The binder covers a stretch of β-strands and flanking loops on a Brix domain-containing protein from Methanobrevibacter sp., a surface where hydrophobic side chains lie among lysines and arginines.

Target sequence: MLISTSRKPSQKTRKFCKTLARTTDSTSVNRGKMNMRELLLKALELDEFNLAIVNEIKGNPSKITFYSNKGEILLVILISASVESETLNMALSQLKIVSEVEKLNVLSEILDIELVDKAEDNCIFISSSDDLVAKINFFNKFGEKNKFQINVKKILEVAHD

The starting design is an 80-residue minibinder: SFNADLYVIYELGNYLFTAEAYKLSDGEWMVFIEYVDLDNPDEDPDKADIPAEELEGLSLEEIREKVKEKVLETLEELEQ

Modelled complex:
Amino acid sequence: MLISTSRKPSQKTRKFCKTLARTTDSTSVNRGKMNMRELLLKALELDEFNLAIVNEIKGNPSKITFYSNKGEILLVILISASVESETLNMALSQLKIVSEVEKLNVLSEILDIELVDKAEDNCIFISSSDDLVAKINFFNKFGEKNKFQINVKKILEVAHD
Amino acid sequence: SFNADLYVIYELGNYLFTAEAYKLSDGEWMVFIEYVDLDNPDEDPDKADIPAEELEGLSLEEIREKVKEKVLETLEELEQ
Repeated sequence: MLISTSRKPSQKTRKFCKTLARTTDSTSVNRGKMNMRELLLKALELDEFNLAIVNEIKGNPSKITFYSNKGEILLVILISASVESETLNMALSQLKIVSEVEKLNVLSEILDIELVDKAEDNCIFISSSDDLVAKINFFNKFGEKNKFQINVKKILEVAHD
Repeated sequence: SFNADLYVIYELGNYLFTAEAYKLSDGEWMVFIEYVDLDNPDEDPDKADIPAEELEGLSLEEIREKVKEKVLETLEELEQ
């Protein structure tokens, strides 16, 4: 997956995108002046099939929109995230997804990462929460939880017009 | 298009503003305001922000007024 941002992202959003890329076997690129068509062409150039755009509120990563290589919206989530400097230690070619939140199972297809019932290490763990729609945690190849966490506050439903 | 709690479009001066507001399960609001210069419609939108603390405890109609106020403020800055 190719990851980019809205225009003029904060350093926090840039770091979020870089960390997201390194936890999902994805590529992060600076938005610059590229429009959506140019970003989709960039994704094709880099052999990435899907595009994620991160929007921010007051310099905080707040929305991720996932697009197909044809520019179709696949998923939209409203988020908050903890982004800290850390050594991630993830074996990217061997990543698994474990999900307790069915509406987010589509991330397996979007990221091209195998969805499994259980994993002890080196996985993306999507859990339910009382206060959030979901939490996304990242476990390294040693079974340790990274500090990087994405809180899913809402999954947006596509309106049928 | 998404099922937003508020979705409004303002065409004002040379700009098209689009605002979306979402009420979260905890009662908090998230508001996204984007605008494009109609003389450069292929450019990616720019954004305007309302701090989350200014949205606390507001009704949908109060959110609508906050959004309108921010759009008009942003337009005034752009036209200077």

All structures and outcomes here are computed rather than measured, so real binding may differ. Each step mutates the best design so far, called the parent, and is judged against it.

## Step 1: L24Y

L24, on the binder's second strand, rests against target K153 and K154. Is predicted binding preserved in the L24Y variant?

No, it is reduced, and leucine stays. Tyrosine still meets both lysines, and binder F32 gains contact with target N55, so the contacts alone do not explain the loss. The larger ring may fit less comfortably.

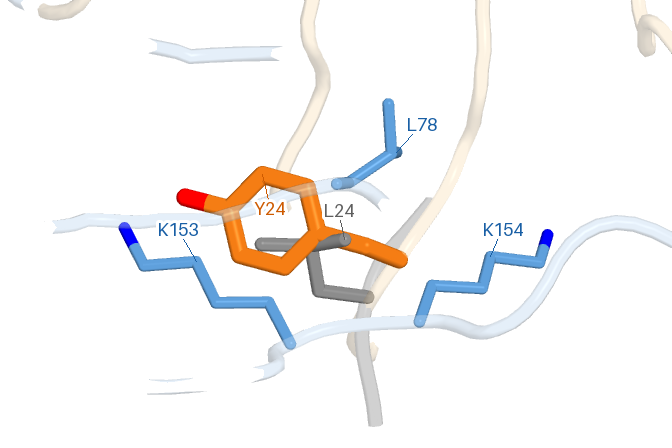
L24Y near target L78, K153 and K154, with the old side chain gray, the new one orange and target residues blue. Each close-up shows one of several predicted models, with close polar atoms joined by dashes; some don't hold up in repeat predictions, and the text doesn't count them.

## Step 2: D49H

Binder loop residue D49 lies against target K58 and hydrogen-bonds to its backbone. Is the D49H variant predicted to bind more strongly or more weakly than the parent?

More weakly, so it is dropped. Histidine keeps both interactions and also reaches target I57. Its bulk may be awkward here despite the added contact.

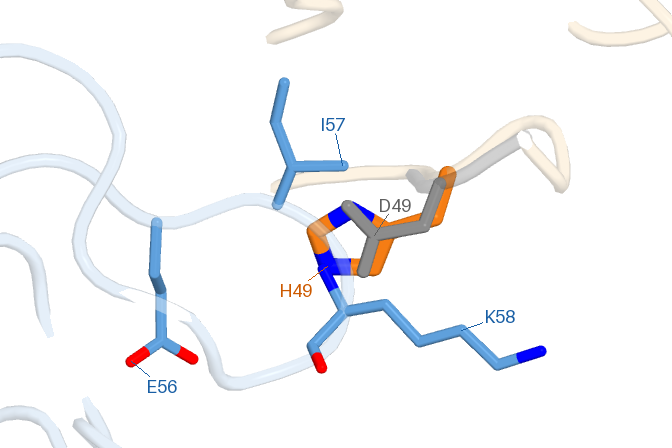
D49H beside target E56, I57 and K58.

## Step 3: E34Q

E34, on the binder's third strand, hydrogen-bonds to target N55. How does predicted affinity change with E34Q?

It holds steady, and the parent stays. Glutamine only grazes N55, which suggests that neither the hydrogen bond nor the negative charge contributes much.

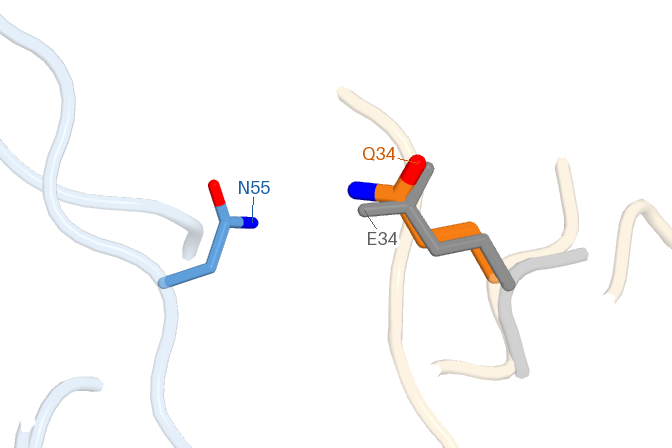
E34Q beside target N55.

## Step 4: L24Q

L24Q puts a polar amide where the binder's leucine meets target K153 and K154. Is binding expected to be preserved?

No, it is predicted to drop sharply, and the mutation is discarded. Glutamine makes only glancing contact with target L78, K153 and K154. Lysine has a long hydrocarbon stem beneath its charged tip, and these stems probably favor a nonpolar partner.

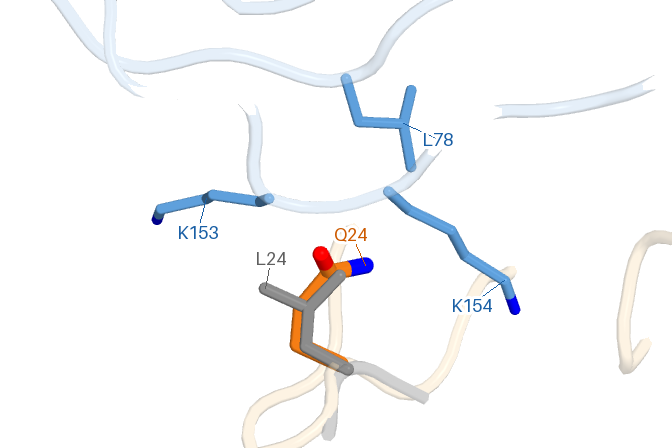
L24Q near target L78, K153 and K154.

## Step 5: F2M and K23L

F2, in the binder's N-terminal loop, nestles against target I73, V76, L156 and V158. On the binder's second strand, K23 hydrogen-bonds through its backbone to target K154. Do F2M and K23L together make a stronger or weaker predicted binder?

Neither: the variant is about level with the parent, which stays. Methionine retains only I73 and V158, while L23 keeps the backbone bond, which needs no particular side chain. Their separate effects are unknown.

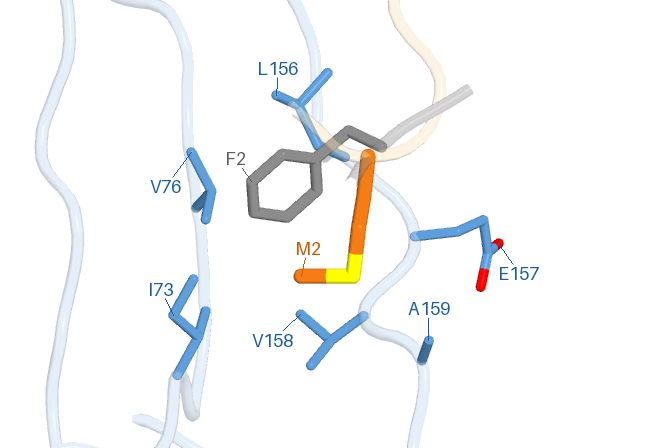
F2M with target I73, V76 and L156 through A159.

## Step 6: P51G

P51 sits in a binder loop with no lasting target contact. What does P51G do to predicted affinity?

It raises it, and this variant becomes the parent. Glycine merely brushes target K58. Elsewhere, binder Y22 gains contact with target K154, while binder D5 loses its salt bridge to that lysine. Replacing rigid proline with flexible glycine may let the nearby backbone settle better.

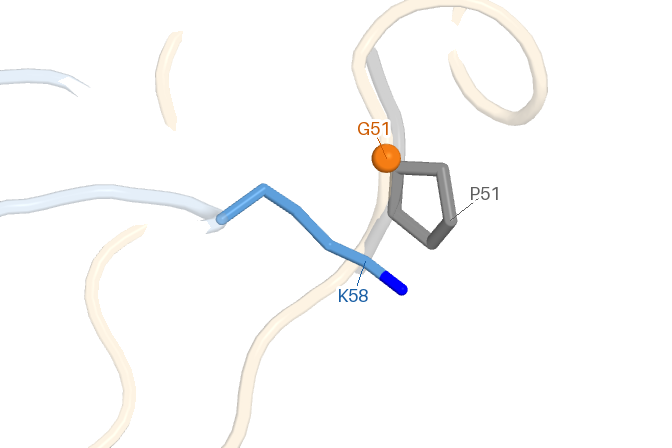
P51G near target K58.

## Step 7: D49S

Binder D49 now touches target I57 and K58 and hydrogen-bonds to the K58 backbone. Is predicted binding preserved with D49S?

It is preserved and improved, so D49S joins P51G in the parent. Serine keeps both K58 interactions. Binder K47 gains a hydrogen bond to the backbone of target K8, although binder K70 comes near the similarly charged target K58. Given the histidine result, a small hydrogen-bonding side chain seems to suit this spot.

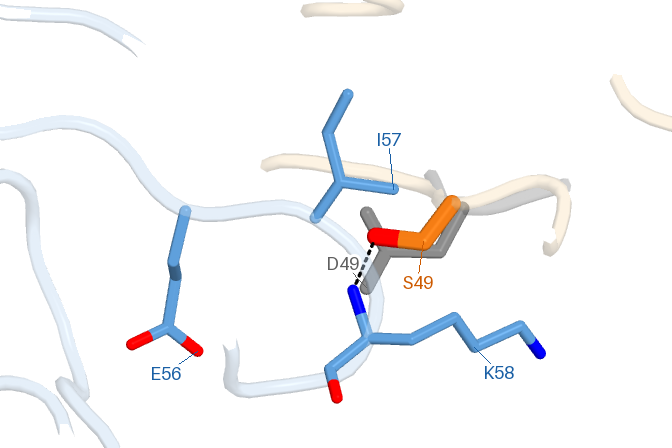
D49S beside target E56, I57 and K58.

## Step 8: F2S

Binder F2 covers target I73, V76 and L156 through V158. Is the F2S variant a stronger or weaker binder in the prediction?

Neither, it is about on par, and the parent is retained. Serine has no stable target contact. Binder S1 and N3 lose their backbone pairing with target A159 and E157, and N3 leaves A159, but it now lies against E157 and forms a different hydrogen bond to its backbone. That rearrangement may compensate, or the ring may simply add little.

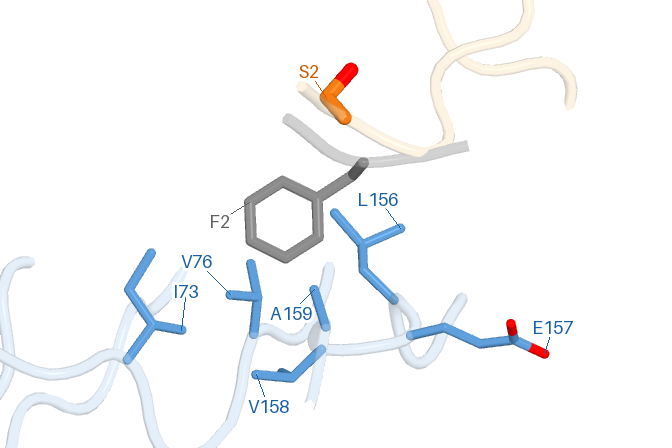
F2S with target I73, V76 and L156 through A159.

## Step 9: N3W and D26A

Binder N3 pairs backbone to backbone with target E157 and touches target A159, while binder loop residue D26 has no steady partner on the target. How does predicted affinity respond to N3W with D26A?

It falls, and both are dropped. Neither new residue holds a target contact. Binder S1 loses its bond to target A159, and binder F2 leaves target I73 and E157, though binder E20 gains a salt bridge to target K63. Bulky tryptophan may unsettle the N-terminus, but D26A could also be responsible.

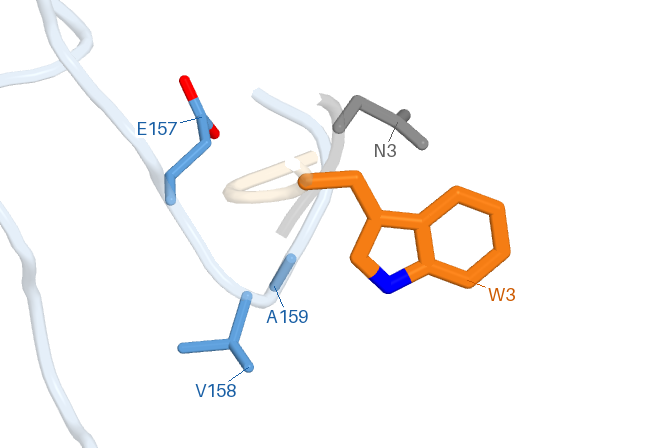
N3W near target E157, V158 and A159.

## Step 10: L24N

L24N replaces the binder's leucine against target K153 and K154 with an amide of similar size. Does predicted binding survive?

No, it is greatly reduced, and leucine stays. The variant cannot be placed reliably on the target, so its contacts are unknown. Since size changes little, polarity is the likelier cause.

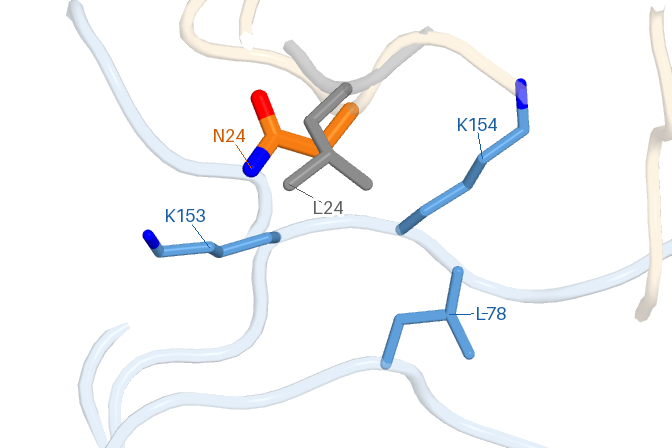
L24N overlaid on the parent's pose, with target L78, K153 and K154.

## Step 11: V31Y

V31, on the binder's third strand, only skims target I57. Is the V31Y variant expected to be a stronger or weaker binder?

Far weaker by prediction, so it is rejected. Tyrosine also just skims I57, while binder F2 loses contact with target E157 and binder K70 moves away from target K58. These shifts hardly explain so large a loss. The ring might disturb the binder's own packing.

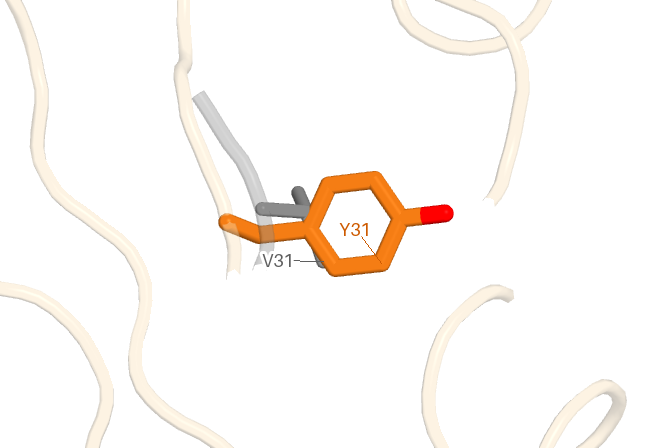
V31Y, with no target residue near enough to draw.

## Step 12: E34N

In the current parent, binder E34 scarcely reaches target N55. What change in predicted affinity follows E34N?

Essentially none, and the parent stays. The shorter asparagine has no consistent target contact, and binder F2 and N3 lose their packing against target E157 and A159, respectively. As with glutamine, position 34 appears to contribute little.

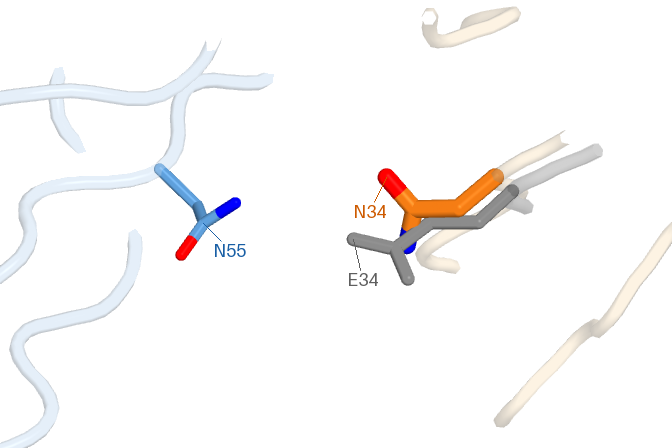
E34N near target N55.

## Step 13: L24D

L24D places a negative charge where the binder's leucine leans on target K153 and K154. Is modelled binding preserved?

No, it is severely reduced, and the mutation is discarded. No trustworthy bound arrangement emerges. An acid beside two lysines might seem attractive, but any attraction apparently cannot replace leucine's nonpolar packing.

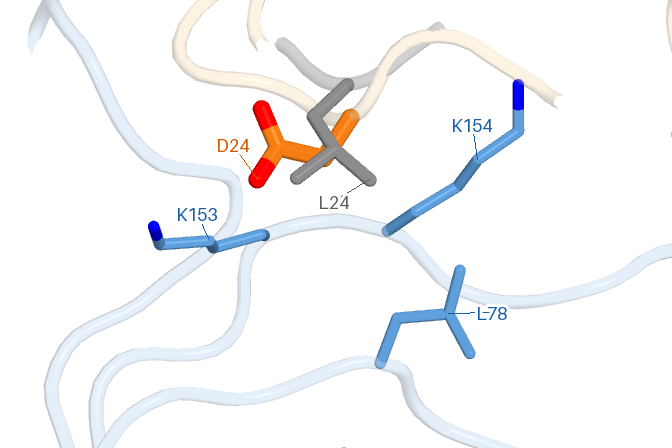
L24D overlaid on the parent's pose, with target L78, K153 and K154.

## Step 14: N3D

Binder N3 shares a backbone hydrogen bond with target E157 and rests on target A159. Is predicted binding stronger or weaker with N3D?

Neither, it roughly matches the parent, which stays. Aspartate keeps the backbone pairing, adds a hydrogen bond to the E157 backbone and lies against E157 instead of A159. Binder K47 loses its salt bridge with target E56, so gains and losses may cancel.

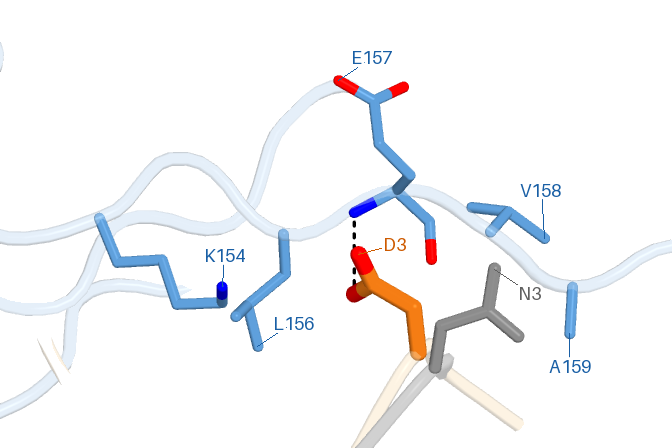
N3D with target K154 and L156 through A159.

## Step 15: S25M and D44A

Binder loop residue S25 lightly touches target D131 and K153. In another binder loop, D44 forms a salt bridge with target R31, contacts target R7 and N35, and hydrogen-bonds through its backbone to R7. How do S25M and D44A together change predicted affinity?

It rises, and both are kept. Methionine only brushes target D130, L132, V133 and K153. Alanine gives up R31 and N35, keeps both R7 interactions, and gains packing and a backbone-to-backbone hydrogen bond with target K33.

Binder E20 gains a salt bridge to target K63, and binder F32 and E43 reach target N55 and K33, respectively. Binder F2 slips off target E157, and binder Y22 off target K154. The loop may sit better against K33, but neither mutation can be credited alone.

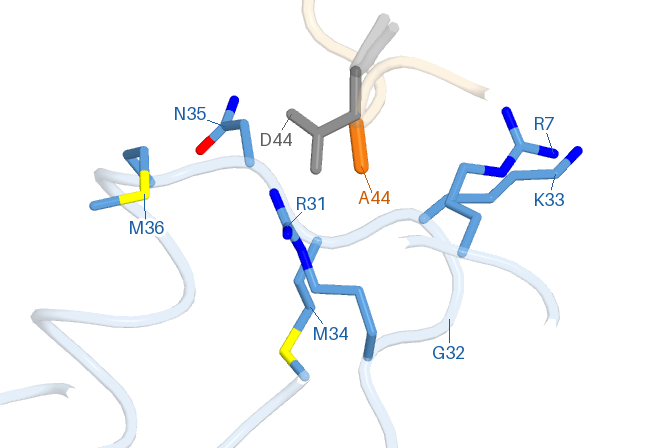
D44A with target R7 and R31 through M36.

## The final design and what the target favors

The best design carries S25M, D44A, D49S and P51G. It is predicted to bind far better than the starting design, with a confidently modelled interface.

Final sequence: SFNADLYVIYELGNYLFTAEAYKLMDGEWMVFIEYVDLDNPDEAPDKASIGAEELEGLSLEEIREKVKEKVLETLEELEQ

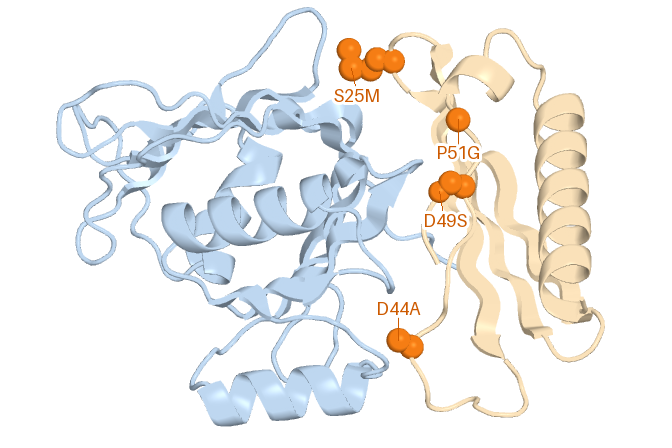
The final complex, with the target pale blue, the binder pale orange and side chains changed from the start as orange spheres.

The predictions most clearly favor leucine at binder position 24, against target K153 and K154. Nearby, binder Y22, M30 and F32 together cover target I57, L78 and L156, suggesting a hydrophobic center, though these three are untested. Around it, binder acids D5, E20, E28, E43 and D46 pair with target lysines, and binder K47 pairs with target E56.

In the binder's loops, the predictions favor small residues: serine at 49 to hydrogen-bond to the target K58 backbone, glycine at 51, and alanine at 44, the last tested only alongside methionine at 25. Binder positions 2 and 34 tolerate the replacements tried, and position 3 accepts aspartate. The predictions argue against amides, aspartate or tyrosine at 24, tyrosine at 31, histidine at 49, and N3W combined with D26A.